# Binder design against photosystem reaction center subunit H

Target, photosystem reaction center subunit H: MPSIYAKGLTGKKVVATDGTEVGKLESVIADMRTGELINILIKPDISFDTSGLDMEGDFIRIPFVAVKAAKDVVTIDMNKLRYDTRDLASIEV

Starting minibinder: DPKELTPYDPAGLRIVGITASGKQVQLEYDEDEGYFRLPEEERKNPEFAGNITELRIFLSENAPDIDLSKLRDIQVIQ

Predicted structure:
Amino acid sequence: MPSIYAKGLTGKKVVATDGTEVGKLESVIADMRTGELINILIKPDISFDTSGLDMEGDFIRIPFVAVKAAKDVVTIDMNKLRYDTRDLASIEV
Amino acid sequence: DPKELTPYDPAGLRIVGITASGKQVQLEYDEDEGYFRLPEEERKNPEFAGNITELRIFLSENAPDIDLSKLRDIQVIQ
Repeated sequence: MPSIYAKGLTGKKVVATDGTEVGKLESVIADMRTGELINILIKPDISFDTSGLDMEGDFIRIPFVAVKAAKDVVTIDMNKLRYDTRDLASIEV
Repeated sequence: DPKELTPYDPAGLRIVGITASGKQVQLEYDEDEGYFRLPEEERKNPEFAGNITELRIFLSENAPDIDLSKLRDIQVIQ
């Protein structure tokens, strides 16, 4: 598996898989015991709508499993990350 | 394994320890021993000592170039 170096991620733009610009990568959260990446924290662009997203302060908290590519930009799949009470009611759960 | 990494200067690396209850503490780097640890005033604080479960690693422009796929190679003592 190719290595992912911190310098290669510093200041990287984060985009959704549909091309929407989300913001900039700020930090990562790792499991202390295993070193596995759990989350990324993104500083959202001013114009980006964060409604329904899991937030830590002013930062969007994204599960690392949602990261699909980390090359020139960090690409995330946002399809199931926005919490919407109407969606929950329609699912009947 | 630190031996397999490009040598890095961890002085530029900012790491915050997070407990299961969500309490946070910035770790300090011990240059003499080569690992990150609780700040001296927190080393016997039962809130933190032995209770850090997650690390938040800040990606600053001055951070050393560490391999994020090998984060367990960062030496942390609590």

All structures and binding outcomes here are predictions, with no experimental measurement behind them.

Candidate 1 carries the mutation E54L. E54 sits in the binder's strand 5 and packs against target I29 and I38. The modelled interface improves, and this candidate becomes the incumbent, the design that new mutations build on and are compared with. L54 keeps only the I29 contact, and binder D65 and L68 lose their packing on target Y5 and L9, respectively. The gain may come from removing a negative charge beside a hydrophobic patch and the acidic target D31.

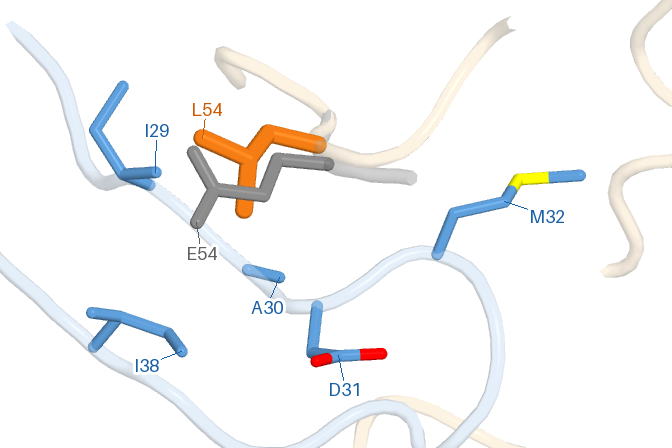
E54L near target I29, D31 and I38, with the old side chain gray, the new one orange and target residues blue. Here and below, any dashes link polar atoms that lie close in one sampled model; some don't hold up in repeat predictions, and the text doesn't count them.

Candidate 2 combines R56Q/I57F/I66W. In strand 5, R56 hydrogen-bonds to target S27 and packs against S27, I29 and L41, while I57 lies against target V28 and pairs with its backbone. Loop residue I66 has no stable target contact. Predicted affinity is far lower, and no reliable binding mode emerges. A shorter side chain at 56 or added bulk at 57 could disturb the strand pairing, but the effects cannot be separated here.

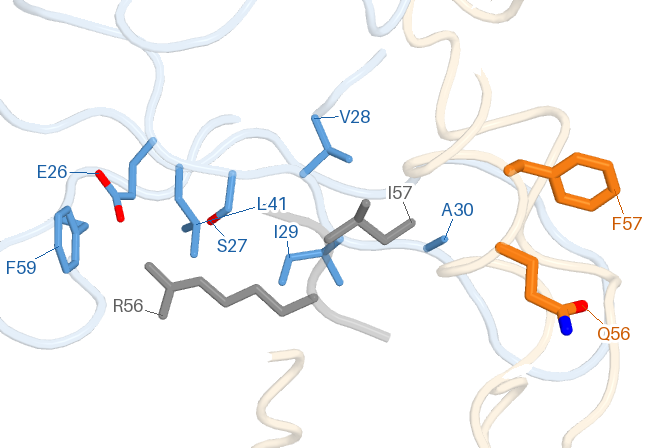
R56Q/I57F overlaid on the incumbent's pose, near target S27, V28, I29 and L41.

Candidate 3 makes L55F/R56G/I77V. L55 pairs with the backbone of target A30 and packs against M32, R56 covers target S27, I29 and L41, and loop residue I77 only grazes M32. The modelled interface deteriorates sharply. The binder shifts: F55 now pairs with M32, G56 hardly reaches the target, V77 makes no lasting contact, and binder Q78 leaves M32. Glycine offers no side chain and favors strands poorly, which may let the pairing slip.

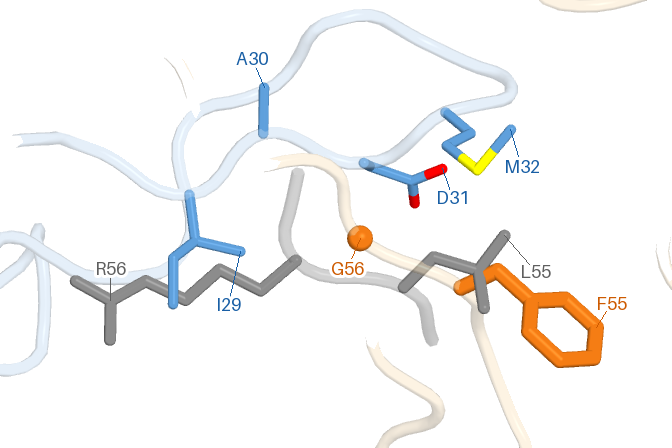
L55F/R56G near target I29, A30 and M32, with the old binder overlaid on the new pose.

Candidate 4 introduces T53H/R56T/L71S. T53, in strand 5, makes a backbone hydrogen bond with target M32, R56 reaches across target S27, I29 and L41, and loop residue L71 has no consistent contact. The result is much lower predicted affinity. H53 keeps the backbone bond, and S71 packs against target G35 and hydrogen-bonds to its backbone, but T56 only brushes S27, V28 and I29. Threonine suits a strand, so the loss of arginine's reach is a plausible contributor.

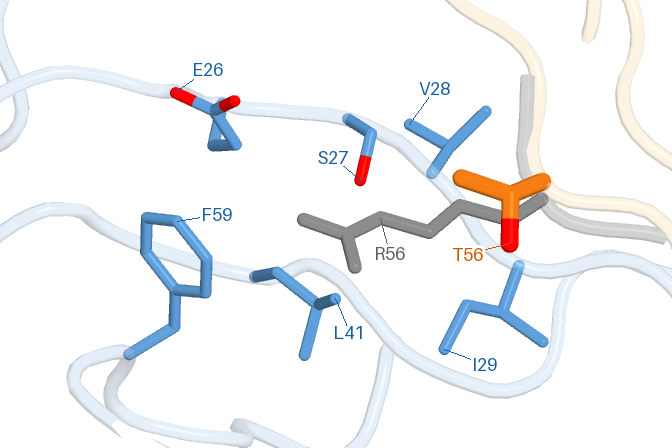
R56T near target S27, V28, I29 and L41.

Candidate 5 tests L54P/L55Y/D67N. L54 rests on target I29, L55 engages target A30 and M32, and loop residue D67 makes no regular contact. The modelled interface deteriorates severely, leaving the binder's placement uncertain. Proline lacks a backbone NH and tends to break strands, so it is the natural suspect, though the other mutations may contribute.

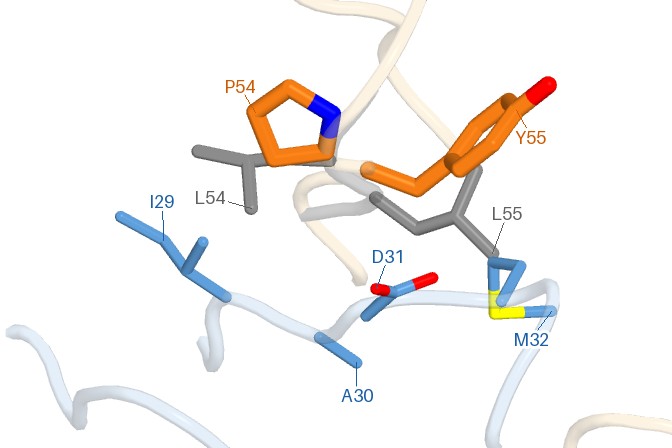
L54P/L55Y near target I29, A30 and M32.

Candidate 6 has the single mutation I18P, at a strand 1 residue that just skims target I29. Predicted affinity is far lower, with no dependable docking. So light a contact is unlikely to account for this; more probably, proline disrupts the binder's own sheet.

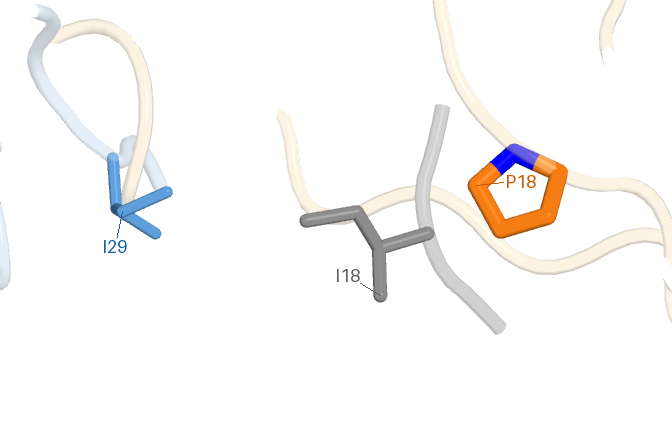
I18P overlaid on the incumbent's pose, near target I29.

Candidate 7 makes T53M, at the residue whose backbone bonds to target M32. The modelled interface deteriorates greatly, and the complex has no well-defined arrangement. Methionine could form the same backbone bond, so the effect is probably indirect: the β-branched threonine may help hold this end of strand 5 extended.

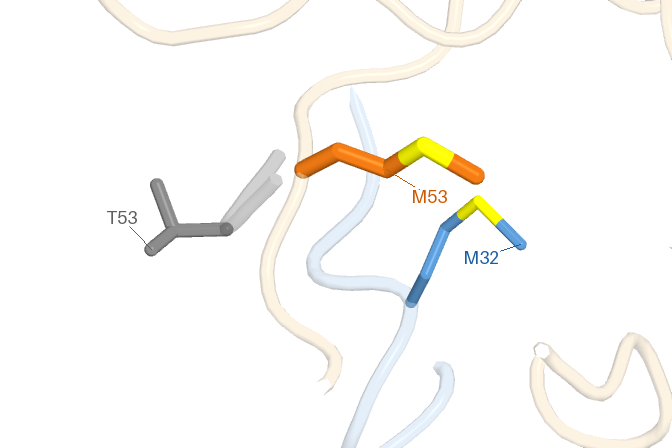
T53M beside target M32.

Candidate 8 carries L71F, at a loop position with no persistent target contact in the incumbent. Predicted affinity is much lower, and the binder cannot be placed with confidence. The contacts do not explain this, although a rigid ring might fit the loop less well than leucine.

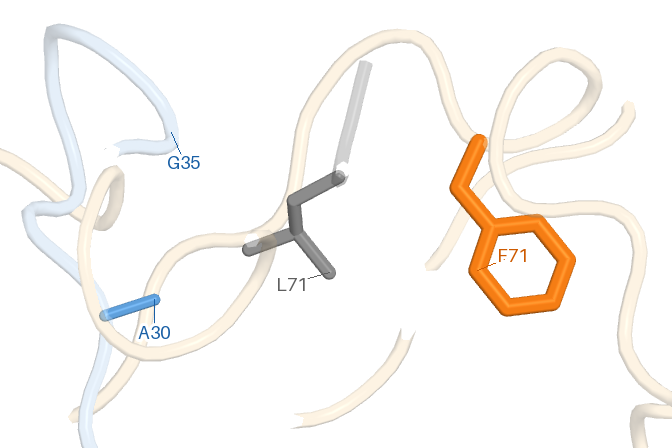
L71F overlaid on the incumbent's pose, near target A30 and G35.

Candidate 9 combines L55H/P64Q/S69E. L55 pairs with target A30 and packs against M32. In the loop, P64 has no stable contact and S69 lightly touches target L37. A large deterioration of the modelled interface follows, along with a shift in the binder's position. H55 retains the A30 and M32 contacts, Q64 forms a backbone hydrogen bond to target K12, and E69 finds no regular partner. Polar histidine may suit M32 less well than leucine, but it is not tested alone.

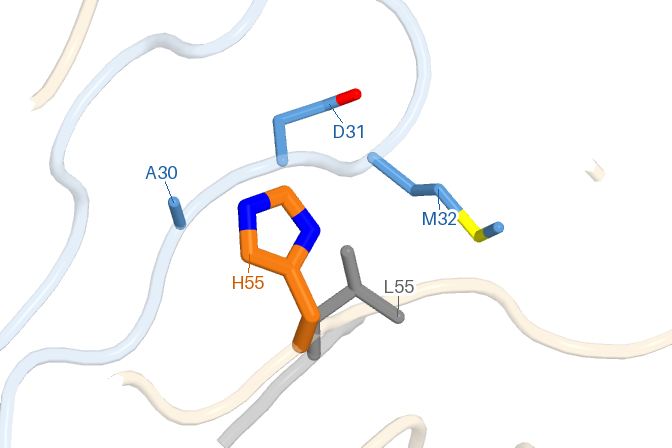
L55H near target A30, D31 and M32.

Candidate 10 introduces G12P/I66V/I77A, all in loops. G12 and I66 have no lasting contact with the target, and I77 grazes target M32. Predicted affinity is far lower, and no convincing complex forms in the model. Lost contacts explain little here. Proline may forbid a backbone shape that glycine allows, or the smaller side chains may loosen the binder's own packing.

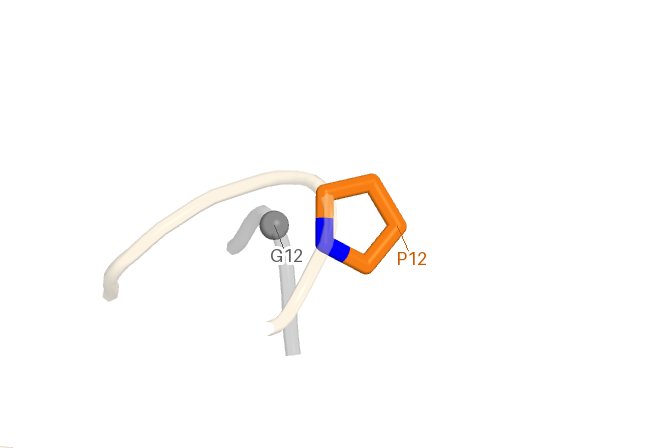
G12P overlaid on the incumbent's pose, with no target residue close enough to draw.

Candidate 11 makes R56Q alone, replacing the arginine that hydrogen-bonds to target S27 and lies across I29 and L41. The modelled interface deteriorates drastically, with no reliable binding mode. This mutation is therefore enough to produce a loss like that of candidate 2. Glutamine can still hydrogen-bond, which suggests that arginine's length, or its positive charge near target E26 and E56, is what matters.

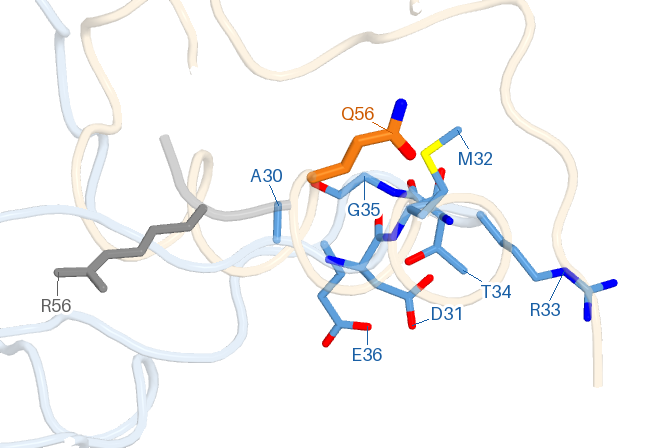
R56Q overlaid on the incumbent's pose, with target residues A30 through E36.

Candidate 12 tests P64I, at a loop residue without a consistent target contact. Predicted affinity is essentially unchanged, and the incumbent stays. I64 also makes no regular contact, so this side chain appears to contribute little.

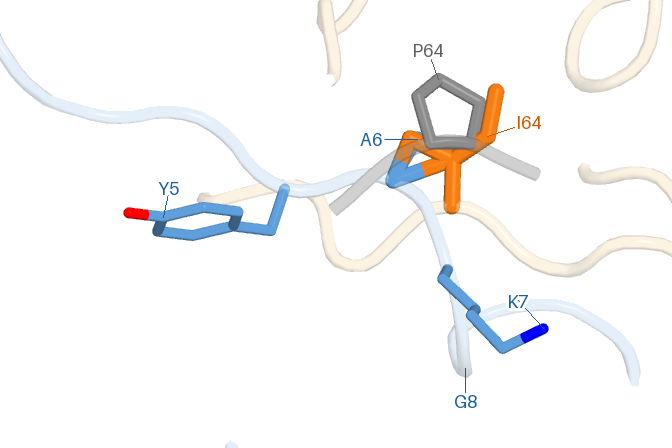
P64I near target Y5, A6, K7 and G8, with the old binder overlaid on the new pose.

Candidate 13 carries T53M/E61L/I66V. T53 bonds to the backbone of target M32, loop residue E61 skims target T10, and I66 has no stable contact. The modelled interface deteriorates heavily, and the docking becomes uncertain. T53M does as much alone in candidate 7, so little can be concluded about the loop mutations beyond their failure to compensate.

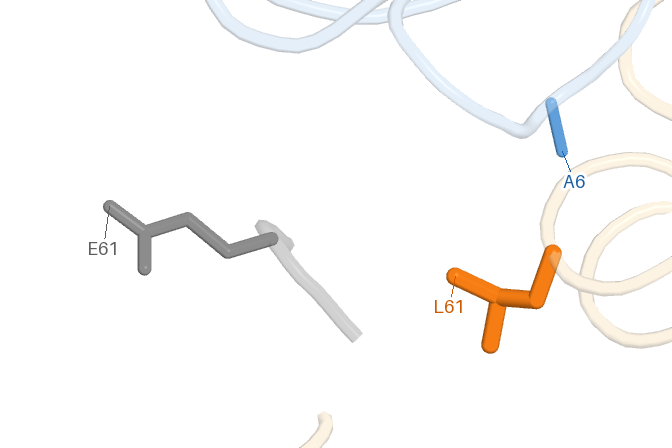
E61L overlaid on the incumbent's pose, near target A6.

Candidate 14 makes Y29F, at a strand 3 position with no persistent target contact. Predicted affinity is higher, and this becomes the incumbent, carrying E54L/Y29F. F29 also stays off the target, but contacts appear elsewhere: binder Q24 hydrogen-bonds to target E56, and binder L59 pairs with the backbone of target E26 and packs against S27. Removing the hydroxyl may adjust the binder's internal packing so that strand 5 sits better.

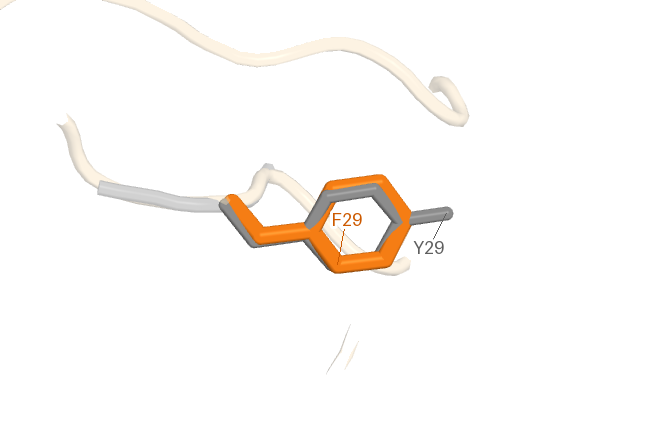
Y29F, with the old binder overlaid on the new pose and no target residue close enough to draw.

Candidate 15 combines L55A/F58H/I66Y. L55 engages target A30 and M32, and F58, also in strand 5, packs against target E26 and S27. In this incumbent, I66 makes a backbone hydrogen bond with target A6. The modelled interface deteriorates, though less severely than in the earlier losses. A55 and Y66 keep their predecessors' contacts, while H58 trades packing for a hydrogen bond to E26. Binder L59, S60 and A63 gain contacts with target L9, T10 and A6, respectively, but binder Q24, I52 and D65 lose theirs with target E56, M32 and Y5. Reduced hydrophobic coverage at 55 and 58 may outweigh the gains.

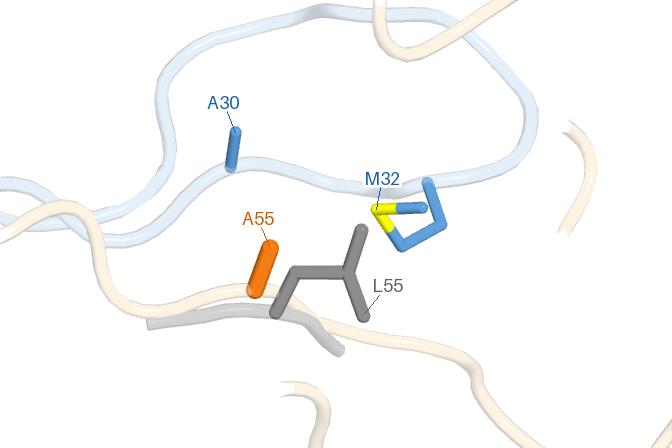
L55A near target A30 and M32.

Candidate 16 introduces D1G/A11S/L59A. D1 and A11 lie in loops with no regular target contact. L59, at the end of strand 5, packs against target L25 and S27 and pairs with the backbone of E26. The modelled interface improves, and all three mutations pass into the new incumbent. G1 and S11 remain off the target, whereas A59 now packs against target A6 and forms backbone hydrogen bonds with L9 and T10. Binder S60 and E61 engage target G8, and binder L68 packs against A6. Lost are the hydrogen bonds from binder Q24 to target E56 and from binder D65 to the backbone of target A6 and K7. The smaller alanine may let the chain settle against the target's N-terminal loop, although no variant isolates it.

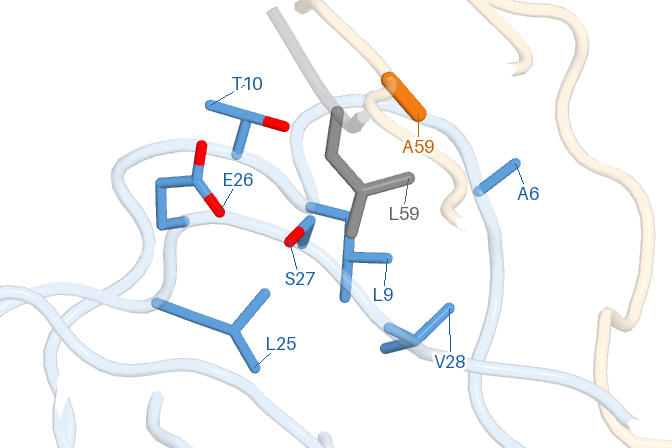
L59A near target A6, L9, T10, L25, E26 and S27.

Candidate 17 has I57E, at the residue that pairs with target V28 and packs against it. Predicted affinity is far lower, with no trustworthy placement of the binder. The likely cost is putting a charge against a hydrophobic side chain while giving up a β-branched residue in the middle of the paired strand.

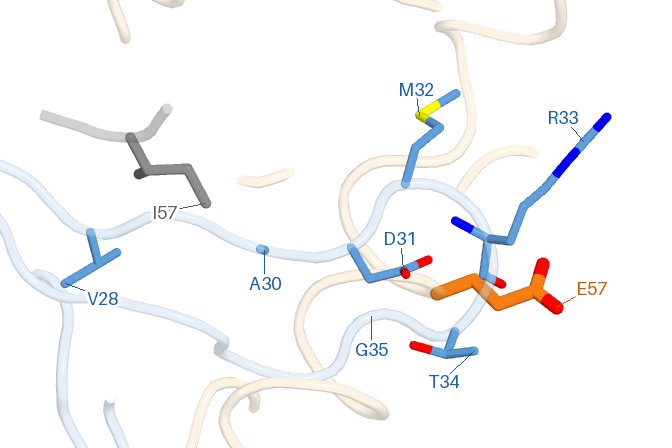
I57E overlaid on the incumbent's pose, near target V28, A30 and M32.

Candidate 18 makes L54K, where leucine rests on target I29. The modelled interface holds about level, and the incumbent is retained. K54 packs against both I29 and I38, presumably through its aliphatic stem. Since lysine matches leucine, the gain in candidate 1 probably owes more to losing glutamate's negative charge than to leucine itself.

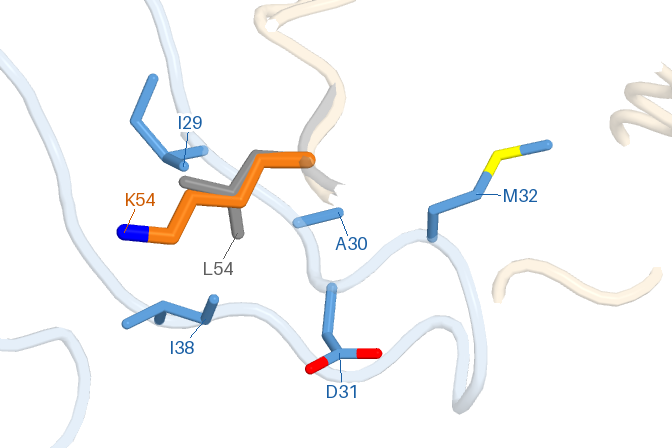
L54K near target I29, D31 and I38.

The best design is candidate 16, which carries D1G/A11S/Y29F/E54L/L59A. Its interface is modelled with confidence, and its predicted affinity is far higher than that of the starting design.

Final sequence: GPKELTPYDPSGLRIVGITASGKQVQLEFDEDEGYFRLPEEERKNPEFAGNITLLRIFASENAPDIDLSKLRDIQVIQ

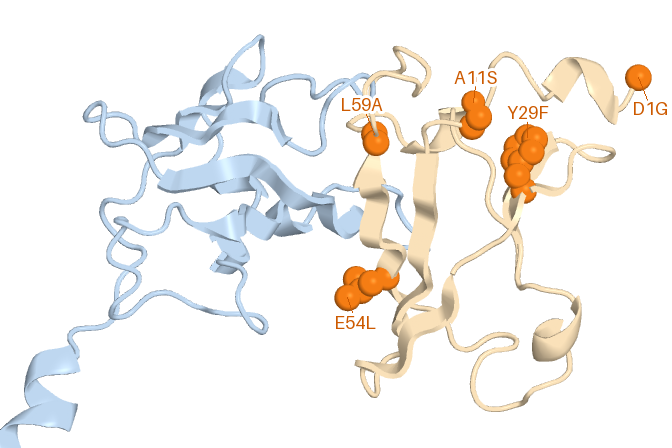
The final complex, with the target pale blue, the binder pale orange and side chains that differ from the start as orange spheres.

The predictions favor a binder that lays a strand along the target's own, with binder 53, 55 and 57 pairing with the backbone of target M32, A30 and V28. They favor threonine at 53, isoleucine at 57 against V28 and, less certainly, leucine at 55 against M32. Arginine at 56 stands out: in the final model it hydrogen-bonds to target S27, packs against S27, I29 and L41, and forms salt bridges with target E26 and E56. Position 54 accepts leucine or lysine over target I29, and phenylalanine at 58 covers target E26 and S27.

Beyond the strand, the favored design has a small residue at 59 and a loop, running to binder L68, that follows target S3 to T10 largely through backbone hydrogen bonds. Binder I52, V76 and Q78 gather around target M32. Away from the target, phenylalanine is preferred to tyrosine at binder 29.

The predictions argue against glutamate at binder 54 or 57, a shorter residue at 56, methionine at 53, phenylalanine at 71 and proline within the binder's strands.